The binder covers a largely hydrophobic surface on a cyclic nucleotide-binding domain-containing protein from Chryseobacterium. This surface takes in the target's N-terminal helix, nearby strands, a short central helix and the C-terminal loop. The structures and outcomes described here reflect how a prediction model sees the interface, and none is a laboratory measurement.

Target sequence: MIFNEELLLSLGAEMQTYKANEVIFTEGGQPNYFYQIIHGSVKLNNYQEDGREFIHSVPFKGHCFGETFLFSEVPYPINAIALEDSDILRLPKLKFLAF

Starting minibinder, 76 residues: SLSPEELERLARRIRRMAEERYRKNPKAMEAVRELLEYIERVRRRGEELSLEEVRRDLEGMSAAAALVFLAAMAGL

Computed backbone of the complex, before any changes:
């Protein structure tokens, strides 16, 4: 945790804060960031046409999410929503390309 | 810093991630191979890998390998 957090900050990651139920990214959005949760938790879900929710996973402190979609540049197939007040490091993909 | 033992655990985690997440993605699998070769080279030195070394080495990797590395480390 500490080593990985320091590494991300040294690479140019920025701390983002989200309130409970705040949307981090949406289905159809452009995947441009690596996310790592420092505090809190996030649900990764889809909504069906009738509004029913399907939750794929709930990453929490220490976990990363969203990175698999960076390989292909396809739009996010899922939403990421903070379940509680959360502190999340966000590293732009472009920082790697620039270095 | 990362010890040789942590690097070994990281390599096992990377292989597991590749099997579970990346097996059907040729670009991701190429990145896995690149990263595992790197980890083996560093582990053979028997020395701890400092934060500064990791950062420098990440900047020298392909972007795909760097992403796999960061994702694997997130579980440590």
């Amino acid at each position: 945790m500490i080593f990985n957090e320091e590494l991300l900050l040294s690479l140019g990651a920025e701390m983002q804060t989200y309130k409970a139920n705040e949307v981090i990214f949406t289905e159809g959005g452009q995947p441009n960031y690596f996310y790592q949760i420092i505090h809190g938790s996030v649900k990764l879900n889809n909504y069906q046409e009738d509004g029913r929710e399907f939750i794929h996973s709930v990453p929490f402190k220490g976990h990363c999410f969203g990175e698999t979609f960076l390989f292909s540049e396809v739009p996010y197939p899922i939403n990421a929503i903070a379940l509680e007040d959360s502190d999340i490091l966000r590293l732009p993909k472009l920082k790697f390309l620039a270095f | 810093s990362l010890s040789p033992e942590e690097l070994e655990r990281l390599a096992r985690r990377i292989r597991r991630m590749a099997e579970e997440r990346y097996r059907k993605n040729p670009k991701a699998m190429e990145a896995v191979r690149e990263l595992l070769e790197y980890i083996e080279r560093v582990r053979r030195r028997g020395e701890e890998l400092s934060l500064e070394e990791v950062r420098r080495d990440l900047e020298g990797m392909s972007a795909a390998a760097a992403l796999v590395f960061l994702a694997a480390m997130a579980g440590l």

Binder helix 3 lies along target F3, L7 and L11, helix 4 crosses the middle of the site, and helices 1 and 2 meet target F71. Each variant is made from the running best, initially the starting design, and compared with it.

## Variant 1: M73L

Changing M to L at position 73, in helix 4, has a neutral predicted effect. Methionine packs against target F3, N4 and L7. The similarly sized leucine keeps F3, forms a backbone hydrogen bond to N4 and loses L7. The starting design remains the running best.

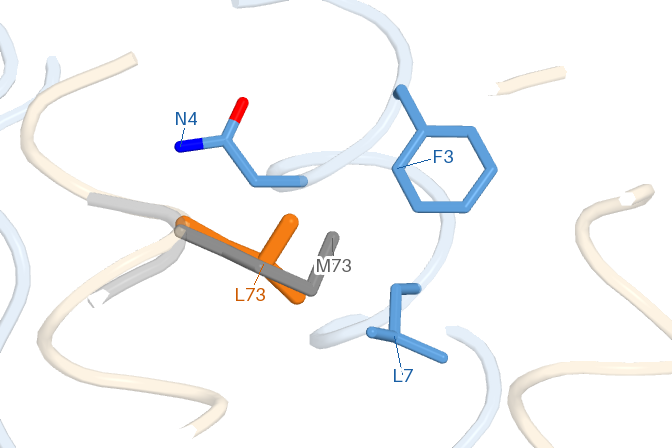
M to L at position 73, with the old side chain gray, the new one orange and target F3, N4 and L7 blue. Each close-up shows one of several predicted models, with close polar atoms joined by dashes; some don't hold up in repeat predictions, and the text doesn't count them.

## Variant 2: A28I

With A to I at position 28, in helix 2, the design is predicted to bind about as well, and alanine stays. Both residues rest against target F71, so the extra bulk finds no new partner. Binder M73 also loses target L7, at no evident cost.

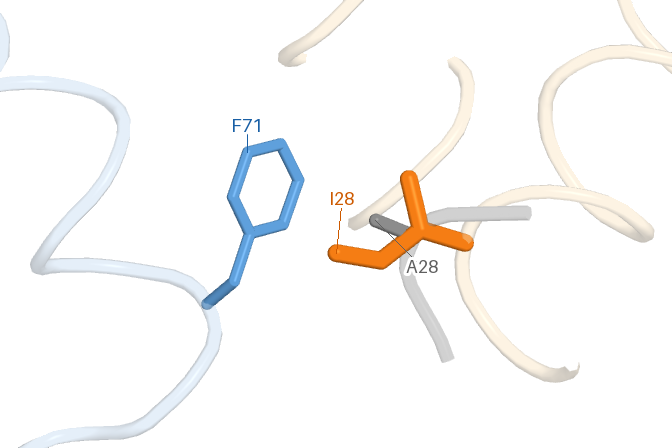
A to I at position 28, beside target F71.

## Variant 3: L2M

L to M at position 2, in the binder's N-terminal loop, leaves the modelled interaction essentially unchanged and is not kept. Either hydrophobic side chain covers target F3. Elsewhere, binder A63 gains target F99 while binder M73 loses target L7.

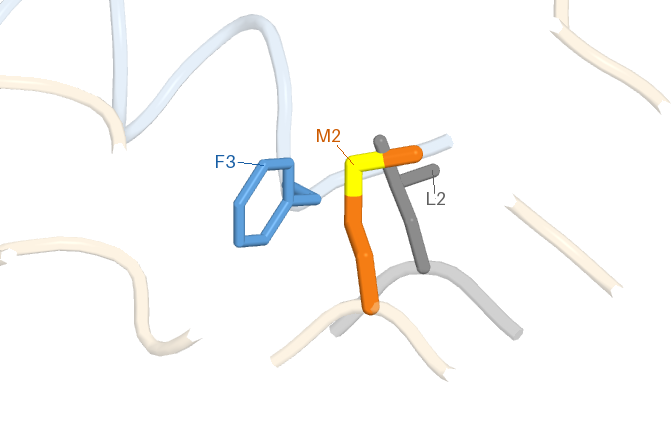
L to M at position 2, beside target F3.

## Variant 4: A28M

For A to M at position 28, the predicted effect is strongly negative. Alanine sits against target F71, whereas the variant cannot be placed reliably. Because isoleucine is tolerated, methionine's longer reach is a likelier cause than volume alone.

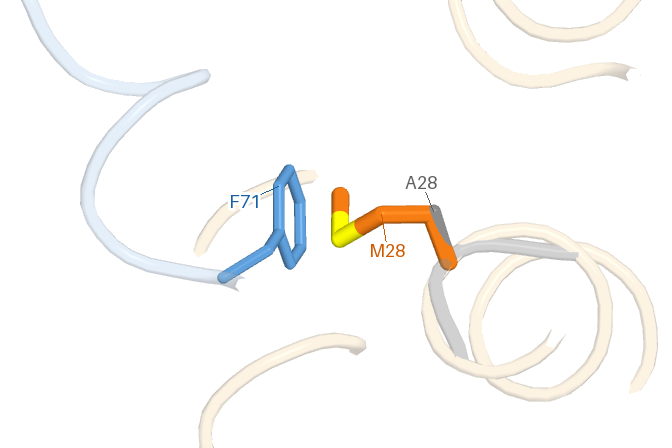
A to M at position 28 near target F71, overlaid on the earlier design's pose.

## Variant 5: A66Y

A to Y at position 66, in helix 4, makes the modelled interaction much weaker. The alanine methyl touches target F96, and with tyrosine no dependable arrangement emerges. There is probably too little room for an aromatic ring.

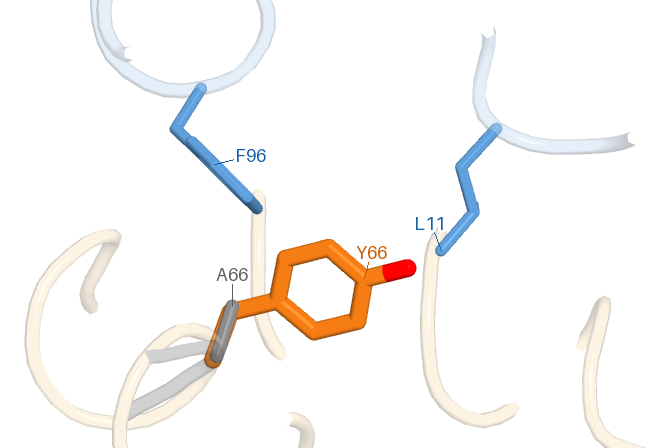
A to Y at position 66, with target L11 and F96.

## Variant 6: A74S

The predicted effect of A to S at position 74, near the end of helix 4, is negligible. Alanine contacts target Q36 and C64, while serine contacts H63 and C64, and binder M73 loses target L7. A small polar group seems acceptable among these partly polar neighbours, but the mutation is not carried forward.

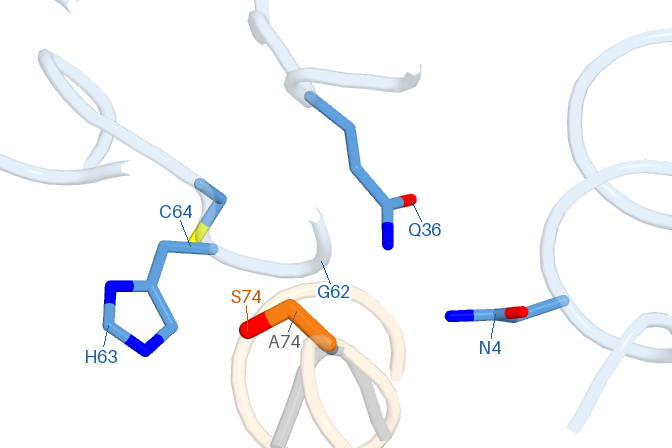
A to S at position 74, with target Q36, H63 and C64.

## Variant 7: M73Y

With M to Y at position 73, the design is predicted to bind worse. Tyrosine keeps target F3 and N4 but loses L7, and binder A74 parts from target C64. Leucine loses L7 without penalty, so the likelier problem is a bulky ring shifting the helix end.

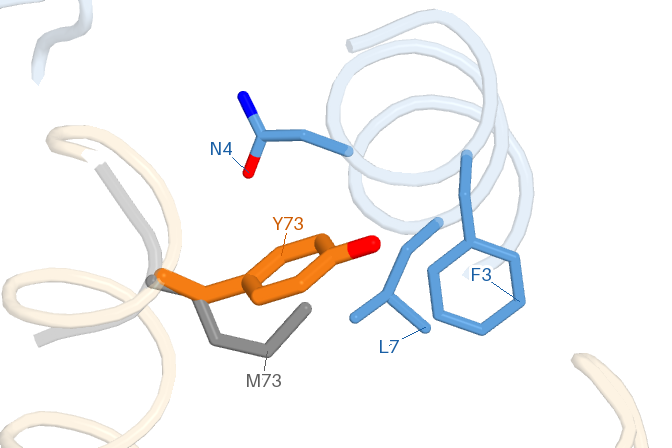
M to Y at position 73, with target F3, N4 and L7.

## Variant 8: A63G

A to G at position 63, in helix 4, has a positive predicted effect, and this variant becomes the running best. Alanine packs against target L97, while glycine only grazes L97 and A98, and binder M73 loses target L7. These contacts do not explain the gain, though removing the methyl may let the target's C-terminal loop settle more comfortably.

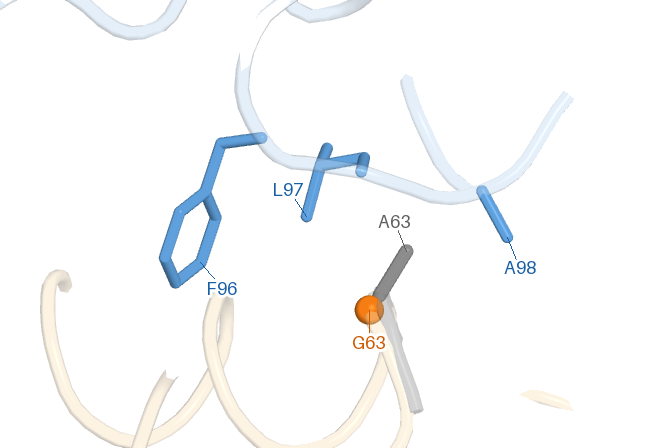
A to G at position 63, with target F96, L97 and A98.

## Variant 9: L51V

After L to V at position 51, in helix 3, the modelled interaction gets stronger, and V51 joins G63 in the running best. Both side chains contact target F3, E6 and L7, but binder F69 now reaches L7 too. The shorter valine may allow a closer fit against the target's N-terminal helix.

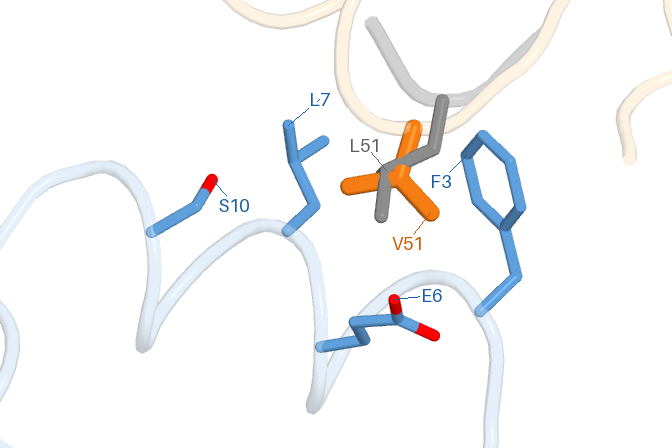
L to V at position 51, with target F3, E6, L7 and S10.

## Variant 10: V51M

V to M at position 51 gives a design predicted to bind worse, so valine stays. Methionine retains target F3, E6 and L7. However, binder K27, V54 and F69 lose target F99, F3 and L7, respectively, although binder L67 gains target E67. As with leucine, a longer side chain may hold the helices apart.

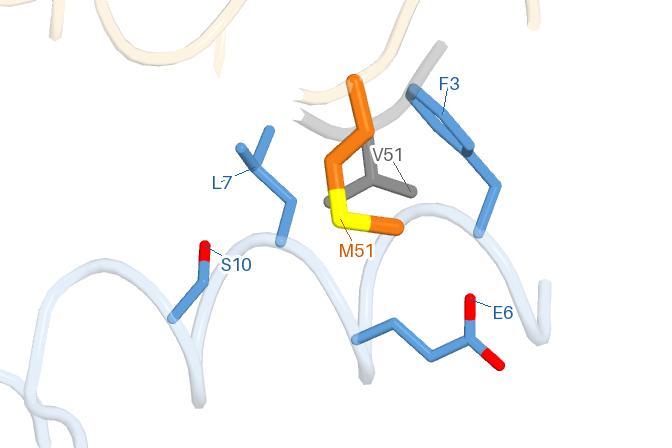
V to M at position 51, with target F3, E6, L7 and S10.

## Variant 11: A71L

For A to L at position 71, in helix 4, the predicted effect is negative. Alanine touches target E67, and leucine adds F34 and C64. Yet the salt bridge between binder R21 and target E67 breaks, and binder A28 leaves target F71. The added bulk apparently disrupts more than it contributes.

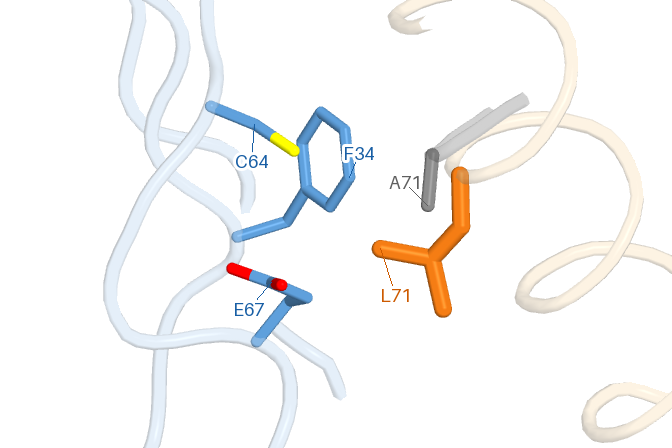
A to L at position 71, with target F34, C64 and E67.

## Variant 12: Y22E

With Y to E at position 22, in helix 1, the modelled interaction gets far weaker. Tyrosine lies against target F71, and the variant has no convincing placement. Glutamate removes an aromatic surface and brings negative charge near target E67, either of which could be responsible.

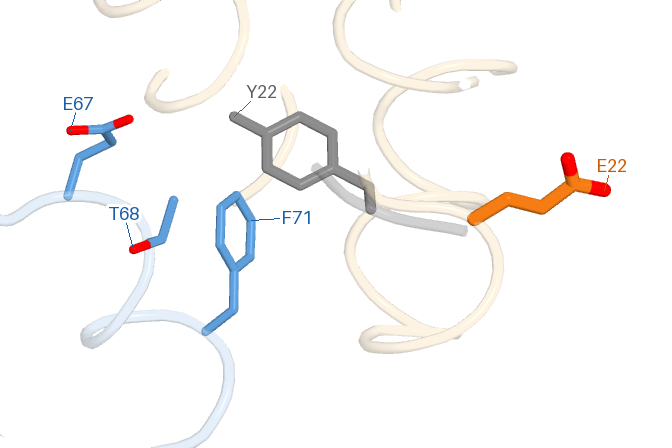
Y to E at position 22 near target E67, T68 and F71, overlaid on the earlier design's pose.

## Variant 13: L70W

The variant with L to W at position 70, in helix 4, is predicted to bind much worse. Leucine nestles among target L7, L8, L11 and F34, while tryptophan leaves the binder's position uncertain. The indole ring is probably too large for this hydrophobic pocket.

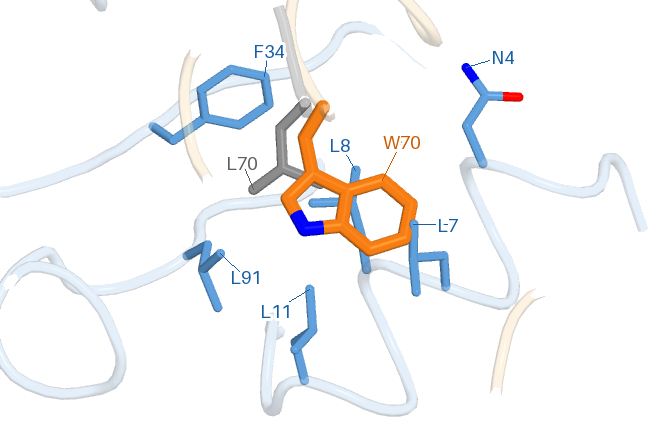
L to W at position 70 near target L7, L8, L11 and F34, overlaid on the earlier design's pose.

## Variant 14: L67I

With L to I at position 67, in helix 4, the design is predicted to bind better and becomes the running best. Leucine contacts target F34, L70, F71 and L97. Isoleucine trades L97 for target E67, F96 and F99, and a hydrogen bond forms between the backbones of binder G63 and target A98. Branching nearer the backbone seems to suit this aromatic cluster.

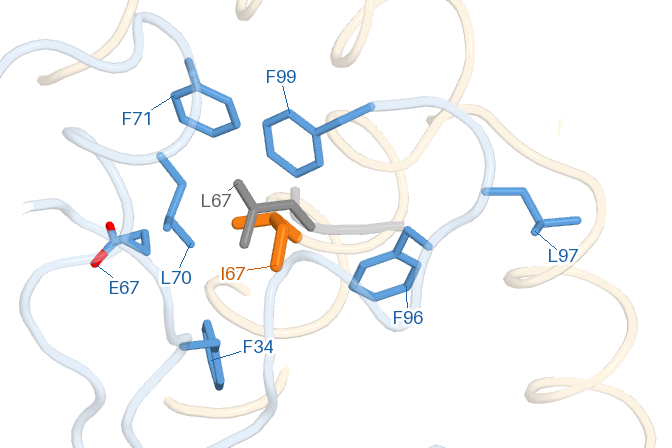
L to I at position 67, with target F34, E67, L70, F71, F96, L97 and F99.

## Variant 15: L2F

L to F at position 2 makes the modelled interaction weaker. Leucine leans on target F3, but phenylalanine finds no lasting contact. Since methionine is tolerated, an aliphatic chain may adapt to this spot more readily than a rigid ring.

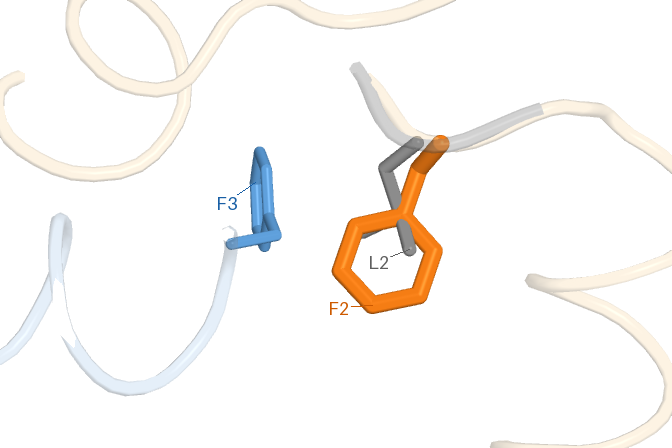
L to F at position 2, beside target F3.

## Variant 16: E59F

E to F at position 59, in helix 3, has a negative predicted effect. Glutamate rests against target L11, whereas phenylalanine merely brushes A98 and F99. Binder K27 loses its packing and hydrogen bond with target F99, and binder G63 loses its bond to target A98. These losses at the C-terminal loop appear to outweigh a new hydrogen bond from binder R55 to the backbone of target S10 and contact between binder A74 and target Q36.

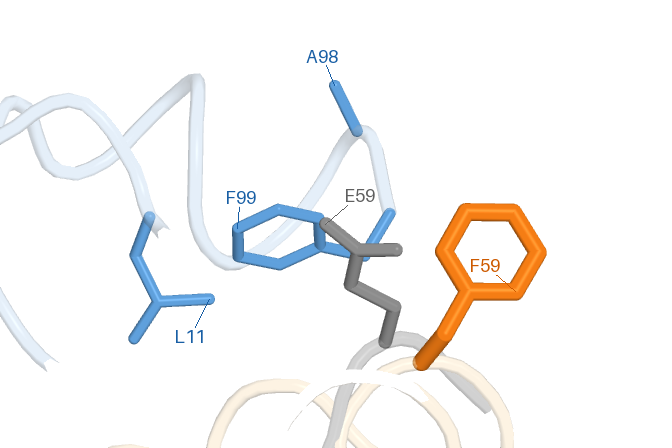
E to F at position 59, with target L11, A98 and F99.

## Variant 17: R55Y

After R to Y at position 55, in helix 3, the design is predicted to bind far worse. Both residues contact target S10 and L11, and binder Y22 even gains a hydrogen bond to target E67. The contacts leave this large drop unexplained.

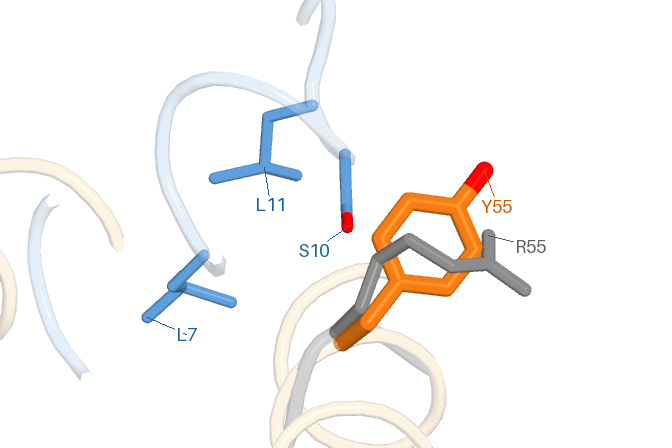
R to Y at position 55, with target L7, S10 and L11.

## Variant 18: V54E

For V to E at position 54, in helix 3, the predicted effect is sharply negative. Valine fits against target F3 and L7, and glutamate yields no well-defined complex. Burying a charge against these nonpolar side chains is probably costly.

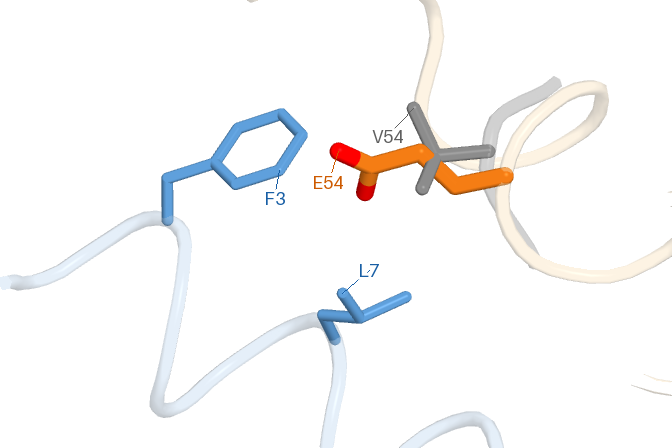
V to E at position 54 near target F3 and L7, overlaid on the earlier design's pose.

## The final design

Variant 14 is the best overall. It combines A to G at position 63, L to V at position 51 and L to I at position 67, and is predicted to bind far better than the starting design, with a confidently modelled interface.

Final sequence: SLSPEELERLARRIRRMAEERYRKNPKAMEAVRELLEYIERVRRRGEELSVEEVRRDLEGMSGAAAIVFLAAMAGL

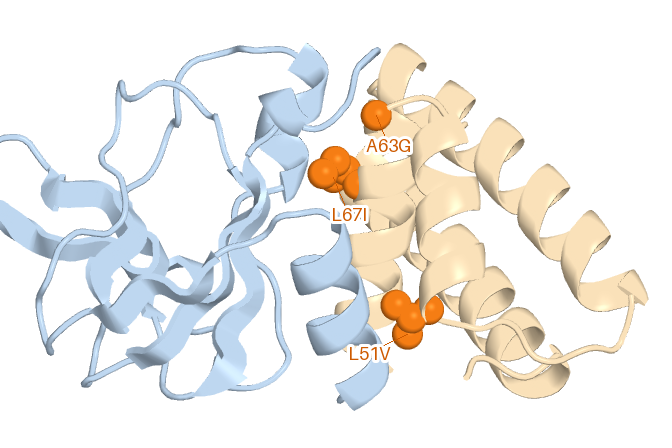
The final complex, with the target pale blue, the binder pale orange and the side chains that differ from the start as orange spheres.

## What this target wants from a binder

The predictions favor closely fitted aliphatic side chains at the centre: binder I67 in the aromatic cluster around target F34 and F71, and binder L70 in the leucine-lined pocket. Against target F3 and L7, they favor compact valines at binder positions 51 and 54. Around this core, they support keeping binder Y22 on target F71, binder R21 paired with target E67, and binder R55 and E59 beside target L11.

Small residues are favored at several other binder positions, with glycine at 63 and alanine at 66 and 71. Some latitude remains for leucine or methionine at 2 and 73, alanine or isoleucine at 28, and alanine or serine at 74.

The predictions disfavor glutamate at 22 and 54, methionine at 28 and 51, leucine at 71, and the aromatic replacements tried at 2, 55, 59, 66, 70 and 73. On this surface, they favor matching shape over adding hydrophobic bulk.